The starting design is an antibody Fv modelled against a BMC domain-containing protein from Paenibacillus. Its heavy chain (HC) rests on a hydrophobic patch formed by a target helix and neighbouring strands, while its light chain (LC) meets the polar end of that helix. Each ranking below reflects how a structure prediction model sees the interface, so structures and outcomes alike are computed, not measured.

Target sequence: MSSKQEALGMIETWGIPALIAAADAATKAADVRVMTYEMVDAGIVTLYLVGDVSSVQAAVDAGRSAAERVGKLLHTHVIARPDSQLRARLLGDSD

Starting design: VH: QITLKESGPTLVKPTQTLTLTCTVSGFSLTSYVVHWIRQPPGKALEWLGVIYPGDYKRYNAAFMSRLTITKDNSKNQVVLTMNNMDPVDTATYYCARSEFLTPIFEYWGQGTLVTVSS VL: DIQMTQSPSSLSASVGDRVTITCKASQDIRHRLAWYQQKPGKAPKLLIYDASSRFTGVPDRFSGSGYGTDFTFTISSLQPEDIATYFCQQYWDTPRTFGQGTKLEIK

Structure prediction before any mutation:
């Protein structure tokens, strides 16, 4: 797939309720998509969002605030120009 | 192959409790979620609720006082319990899969008609 | 709760016709709308998500458009196997709500 370079946003929470709140707020705050999520045993979950960099930053900020109100936020990060191997690994995409 | 199948009684008397089981195959309940949705005869579909990993549950407020959804990941089962059934609860009950954070219903069970009458 | 109102409630058309069904949300849901096909006695099948994206395996004669409150579902050239009820679903907010459906028949 021909792709325009999308930024990658990450929101990591302790527990599902905080992650759901983060995803809802993030996707309502800006034009981003949920790319995927990862869950490890013990309830740590990471949400991955994609879109243009300004949208991803706004979405992550909103998602952080929502996660903190509902439960425990662990980590957030934005990568403006993620490496193609990182995106492929998270999605299983072939590039 | 992804499949979902509802099982349980097809006839229930008013005031009784309905229990339906959704048995899934082809995916893990730790990666996808199963919703319960019903369709009264000739009427619109009604979303009932969902259970997520970590026992997080979300119910339609119209039903939440008498609705419980549970699951057993090792048995690939999601269970709907609805108390105090009434003839207006007569409907086809479906279970349906969605992705974790996007509640669009990609795959559905065949549905089971539950009739509530004396 | 977000109300989803479909129009028309029923429709009769000929093979090869262009068919258009509309769905109106009681509040802004942006593009968080899906369309389903349901044949008698069968479970619904997902056709369109995000207002305009076709689900895997869905023929290209099925399309959707819209944003905000007003949405359109189109069958570009009706086929005999398209006899079904079609309905929309919003996923902006809880509870997820559905349109009442449009029954499509072939003349």
């Amino acid at each position: 797939m021909s792709s325009k370079q999308e930024a990658l946003g990450m929101i990591e929470t302790w527990g599902i309720p905080a992650l759901i709140a983060a995803a809802d707020a993030a996707t309502k705050a800006a034009d981003v998509r949920v790319m995927t999520y990862e869950m490890v045993d013990a309830g740590i979950v990471t949400l991955y969002l994609v879109g243009d960099v300004s949208s991803v930053q706004a979405a992550v900020d909103a998602g952080r605030s929502a996660a903190e109100r509902v439960g425990k936020l662990l980590h957030t990060h934005v990568i403006a120009r993620p490496d193609s191997q990182l995106r492929a690994r998270l999605l299983g995409d072939s590039d | 192959q992804i499949t979902l199948k509802e099982s349980g009684p097809t006839l229930v008397k008013p005031t009784q409790t309905l229990t339906l089981t959704c048995t899934v195959s082809g995916f893990s309940l730790t990666s996808y979620v199963v919703h319960w949705i019903r369709q009264p005869p000739g009427k619109a579909l009604e979303w009932l609720g969902v259970i997520y990993p970590g026992d997080y549950k979300r119910y339609n407020a119209a039903f939440m006082s008498r609705l419980t959804i549970t699951k057993d990941n090792s048995k690939n089962q999601v269970v709907l319990t609805m108390n105090n059934m009434d003839p207006v609860d007569t409907a086809t009950y479906y279970c349906a899969r969605s992705e974790f954070l996007t509640p669009i219903f990609e795959y559905w069970g065949q549905g089971t008609l539950v009739t509530v009458s004396s | 709760d977000i109300q989803m109102t479909q129009s028309p409630s029923s429709l009769s058309a000929s093979v090869g016709d262009r068919v258009t069904i509309t769905c109106k949300a009681s509040q802004d849901i942006r593009h968080r709308l899906a369309w389903y096909q349901q044949k008698p006695g069968k479970a619904p099948k997902l056709l369109i998500y995000d207002a305009s994206s076709r689900f895997t395996g869905v023929p290209d004669r099925f399309s959707g458009s819209g944003y905000g409150t007003d949405f359109t579902f189109t069958i570009s050239s009706l086929q005999p196997e398209d006899i079904a009820t079609y309905f929309c679903q919003q996923y902006w907010d809880t509870p997820r709500t559905f349109g009442q459906g449009t029954k499509l028949e072939i003349k």

Numbering runs sequentially along each chain, not by an antibody scheme. In CDR-H3, HC F100 lies against target I16, L19 and Y37, and HC L101 against target A23, V34 and L47. HC Y52 and Y56 in CDR-H2 both cover target I20, and the backbone of HC S31 in CDR-H1 hydrogen-bonds to target Y37. LC R30 in CDR-L1 and LC W92 in CDR-L3 engage target K28, while LC R32 hydrogen-bonds to target T27. Each candidate is compared with the parent sequence, the best design up to that point.

The first candidate, HC F100I + LC R30A, ranks far worse. It replaces the ring on target I16, L19 and Y37 with a shorter, branched side chain and removes the arginine that bonds to the backbone of target K28. No reliable pose emerges, and either replacement could be responsible.

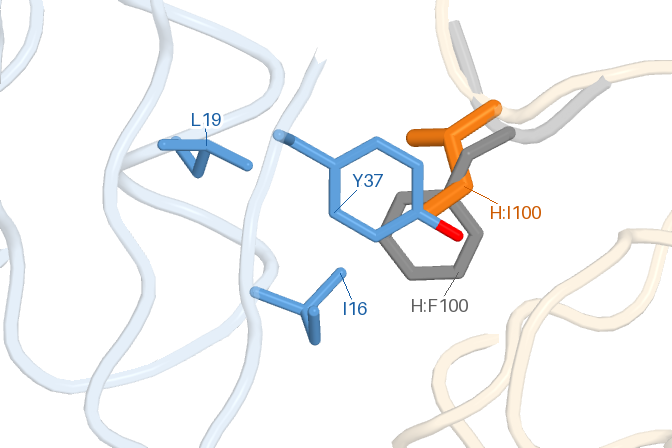
HC F100I overlaid on the parent pose near target I16, L19 and Y37, with the old side chain gray, the new one orange and target residues blue. These views use one predicted model apiece and draw its polar contacts as dashes; the text follows the consensus of the predictions, so the two can differ.

HC Y52F + LC R30S also ranks far lower, with no dependable placement. Phenylalanine retains the ring that covers target I20 and lacks only the hydroxyl, whereas serine is probably too short to reproduce the arginine's contacts with target K28. Suspicion therefore falls on the loss of LC R30, although neither candidate isolates it.

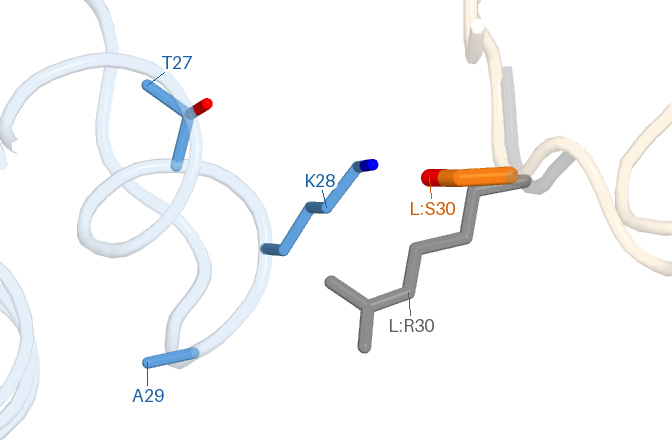
LC R30S overlaid on the parent pose, with target T27, K28 and A29.

With HC P53S + HC Y56G, the design ranks far worse and its position is uncertain. In the parent sequence, the proline only grazes target I16 and M39, but the tyrosine covers target I16, P17 and I20. Glycine gives up that surface, and both replacements may make CDR-H2 more flexible.

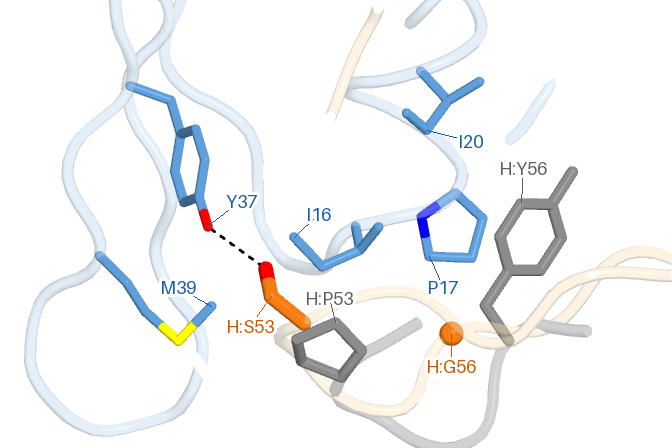
HC P53S + HC Y56G, with target I16, P17, I20, Y37 and M39.

HC S31Y + HC Y56M ranks about level with the parent sequence. HC Y31 keeps the backbone hydrogen bond to target Y37 and adds packing against it, while HC M56 touches target P17 but loses I16 and I20. The gain and loss may cancel, and the starting design remains the parent sequence.

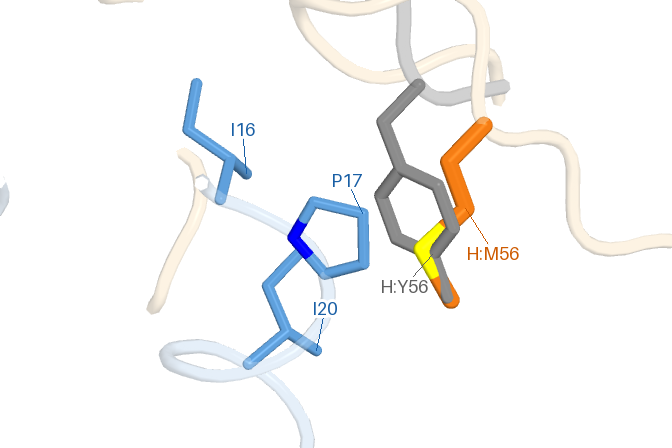
HC Y56M beside target I16, P17 and I20.

The single replacement HC F100M ranks higher and is carried forward. Methionine stays against target I16 and Y37 but gives up L19, so the contacts alone do not explain the gain. A flexible hydrophobic chain may fit between helix and strand more comfortably than a rigid ring.

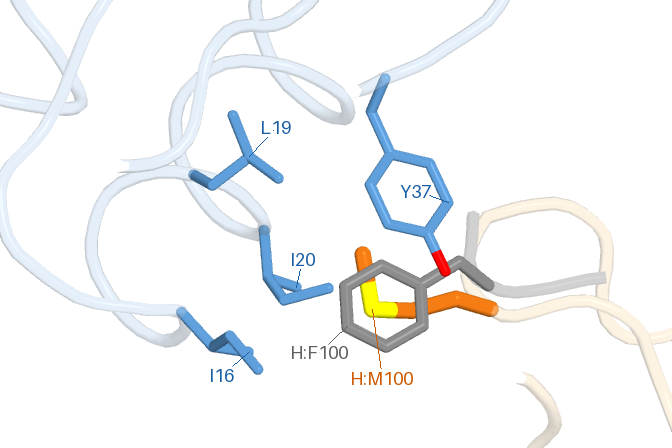
HC F100M among target I16, L19, I20 and Y37.

On this new parent sequence, HC L101Y + LC W92Y ranks far lower. The leucine sits against target I20, A23 and V34, a nonpolar surface that may poorly accommodate a larger ring bearing a hydroxyl. The tryptophan on target K28 changes too, and without a trustworthy pose the two effects cannot be separated.

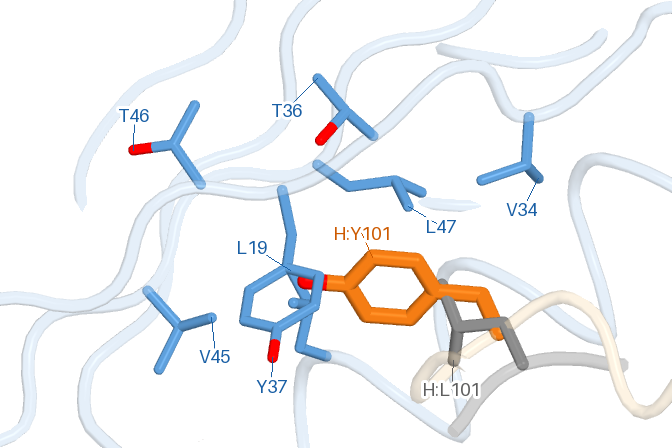
HC L101Y, with target residues including L19, V34, Y37 and L47.

HC R58I + HC L101Y likewise ranks far worse and cannot be placed with confidence. HC R58, in CDR-H2, has no consistent target contact in the parent sequence. Disruption of the leucine's hydrophobic packing is thus the likelier cause.

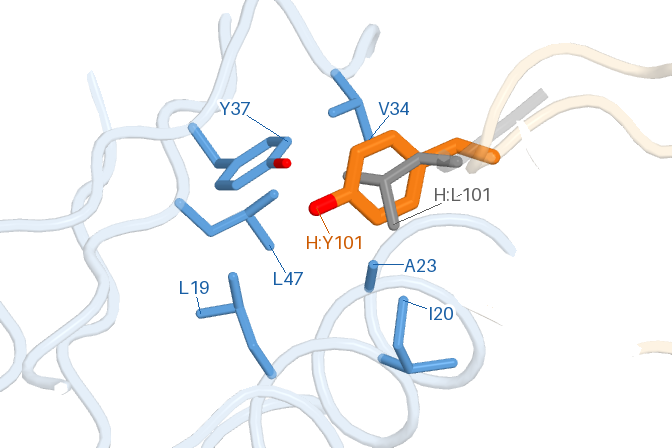
HC L101Y near target L19, I20, A23, V34, Y37 and L47.

The candidate HC L101Y + LC H31F ranks far lower, again without a settled pose. LC H31, in CDR-L1, has no lasting contact to lose. Three different pairings now share HC L101Y and a large drop, which suggests that the surface around target A23 and V34 prefers leucine.

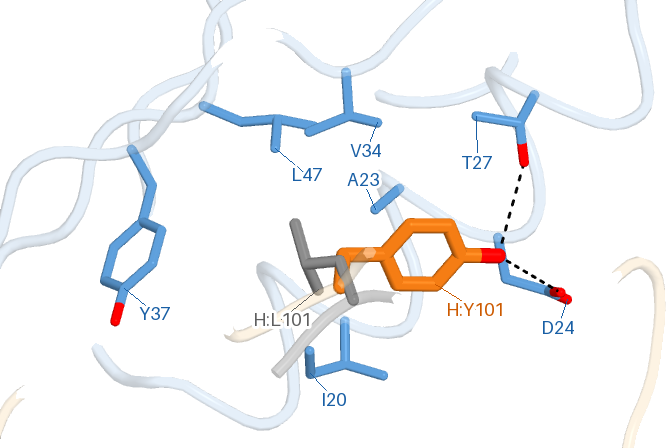
HC L101Y, with target residues including I20, A23, D24, T27 and V34.

HC M100V + LC R32L ranks far worse than the parent sequence. Valine may be too short to span target I16 and Y37, and a leucine side chain cannot make the arginine's hydrogen bond to target T27. The pose is unresolved, so both explanations remain open. As with isoleucine earlier, a β-branched residue at HC position 100 comes together with the loss of an LC arginine.

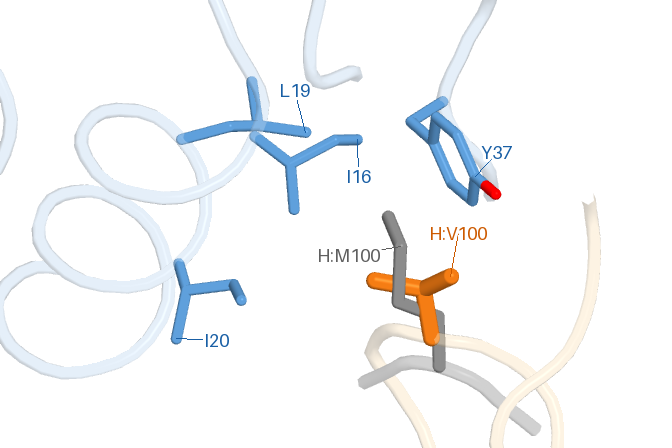
HC M100V among target I16, L19, I20 and Y37.

Combining LC H31F + LC W92Y gives a candidate that ranks better, and both replacements join the parent sequence. LC F31 lies against target D31 and R33, extending the interface to the loop and strand beyond the helix. LC Y92 still rests on target K28, though without the earlier backbone hydrogen bond. Elsewhere, HC L101 gains target L19 and L47, LC R30 gains a bond to the backbone of target A29, and LC R32 loses its original bond to target T27. The new phenylalanine packing is a plausible contributor, but the credit belongs to the pair. Their success together further implicates HC L101Y in the earlier drops.

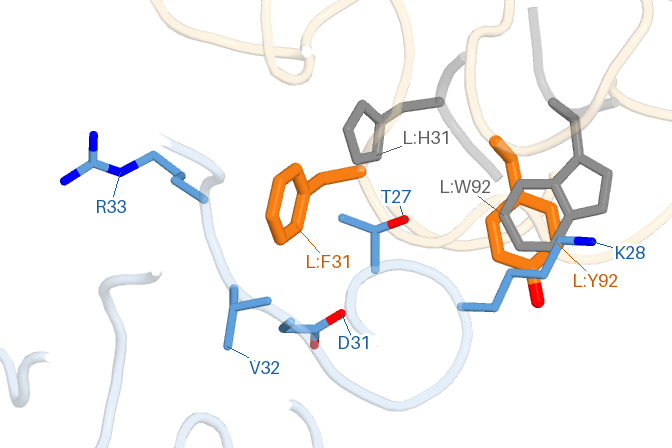
LC H31F + LC W92Y, with target T27, K28, D31, V32 and R33.

LC F31Y ranks lower. The tyrosine hydrogen-bonds to the backbone of target V32 and stays on R33, but no longer packs against target D31. LC R32 loses the bonds it makes in the parent sequence to the backbone of target T27 and A30, and HC L101 trades target L47 for Y37. Accommodating the added hydroxyl appears to cost more in neighbouring contacts than the new bond returns.

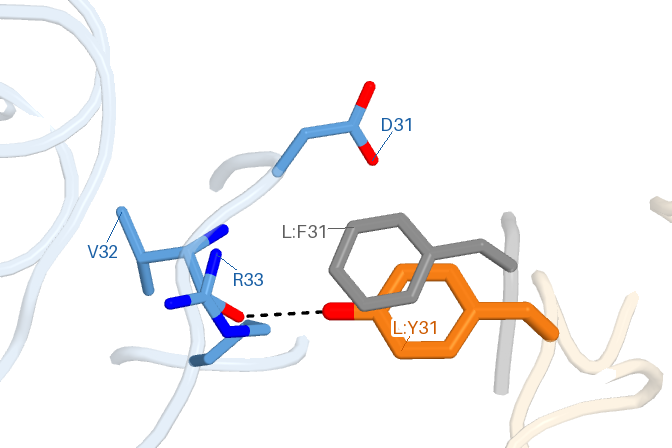
LC F31Y beside target D31, V32 and R33.

HC S31G leaves the ranking essentially unchanged and is not retained. In the current parent sequence the serine no longer holds a steady contact with the target, and glycine makes none either. Removing this small side chain thus seems to cost little.

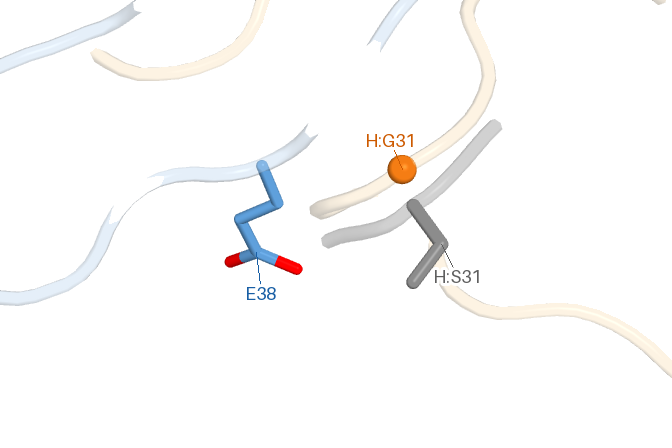
HC S31G, with target E38.

HC Y52I + LC R30H ranks worse. Isoleucine keeps target I20 but loses I16, which the tyrosine reaches in this parent sequence. Histidine still touches target A30, but a hydrogen bond replaces the salt bridge to target D31, and the bonds to the backbone of target K28 and A29 disappear. HC L101 also exchanges target L19 and L47 for Y37, while LC Y92 gains a bond to the backbone of target K28. A shorter, mostly neutral histidine is probably a poor substitute for arginine here, although the lost HC ring may also matter.

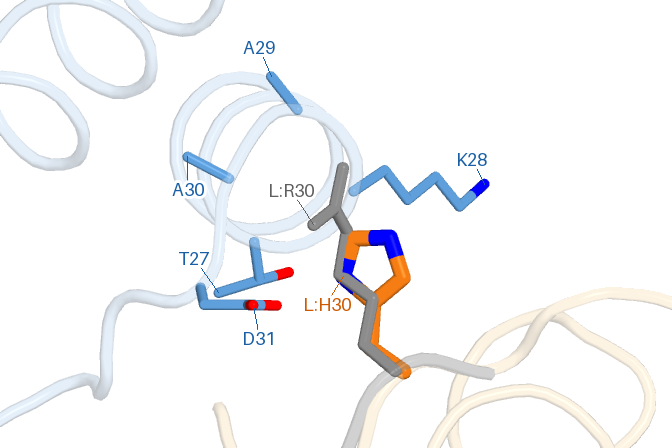
LC R30H near target T27, K28, A29, A30 and D31.

HC S31N + HC R58I ranks higher and becomes the parent sequence. HC N31 restores the backbone hydrogen bond to target Y37, perhaps by influencing how CDR-H1 sits. HC R58, which by this stage lies against target I20 and forms a salt bridge with target D24, gives way to an isoleucine that only brushes I20. That salt bridge is evidently dispensable in this pairing, but the contacts show no obvious benefit from isoleucine, and neither replacement can be credited alone.

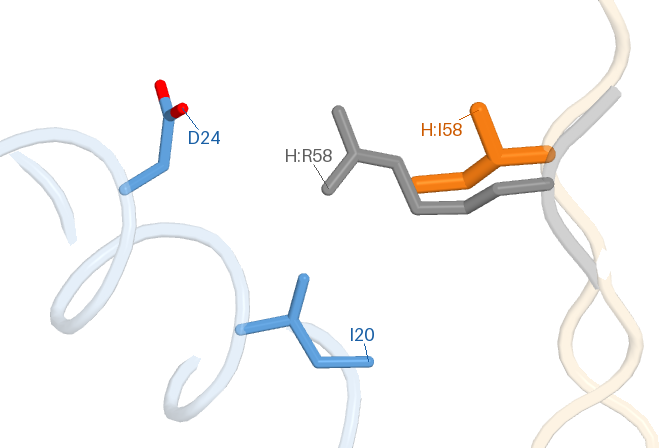
HC R58I beside target I20 and D24.

On its own, HC L101Y ranks lower than the parent sequence. Leucine now contacts target L19, I20, A23, V34, Y37 and L47, and tyrosine loses A23 and Y37 from that set. This isolates a penalty for the replacement, though a smaller one than in the earlier pairs, and suggests that the compact aliphatic side chain fits the patch more closely.

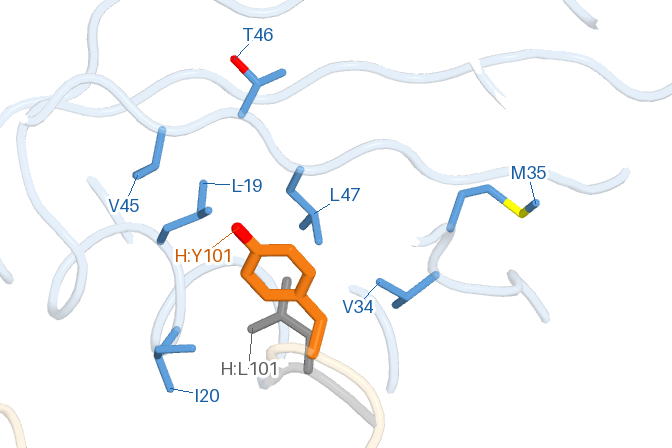
HC L101Y, with target residues including L19, I20, V34 and L47.

The best design overall carries HC S31N + HC R58I + HC F100M + LC H31F + LC W92Y. It ranks far higher than the starting design, and its interface is predicted with confidence.

Final design: VH: QITLKESGPTLVKPTQTLTLTCTVSGFSLTNYVVHWIRQPPGKALEWLGVIYPGDYKIYNAAFMSRLTITKDNSKNQVVLTMNNMDPVDTATYYCARSEMLTPIFEYWGQGTLVTVSS VL: DIQMTQSPSSLSASVGDRVTITCKASQDIRFRLAWYQQKPGKAPKLLIYDASSRFTGVPDRFSGSGYGTDFTFTISSLQPEDIATYFCQQYYDTPRTFGQGTKLEIK

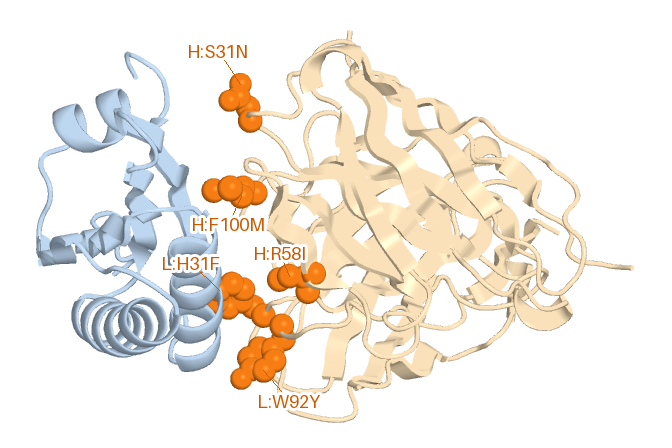
The final complex, with the target pale blue, the binder pale orange and side chains that differ from the start as orange spheres.

For this target, the predictions favor a hydrophobic centre that fits closely between helix and strands. That means leucine at HC 101 over target A23 and V34, and flexible methionine at HC 100 against target I16 and Y37. HC Y52, P53 and Y56 cover the adjoining helix surface at target I16, P17 and I20. HC 31 tolerates varied side chains and bonds to target Y37 through its backbone, while HC 58 need not be charged.

At the end of the helix, the predictions favor long, positively charged hydrogen-bond donors: LC R30 and R32 engage the target backbone, and LC R30 also pairs with target D31. Aromatic rings flank them, with LC F31 on target D31 and R33, framework LC Y67 on target D31, and LC Y92 on target K28, which also forms a salt bridge with LC D93. The clearest choices to avoid are tyrosine at HC 101 and tyrosine in place of LC F31. Evidence from paired replacements also argues, less firmly, against removing either LC arginine, placing β-branched residues at HC 100, or stripping CDR-H2 of its proline and contacting rings.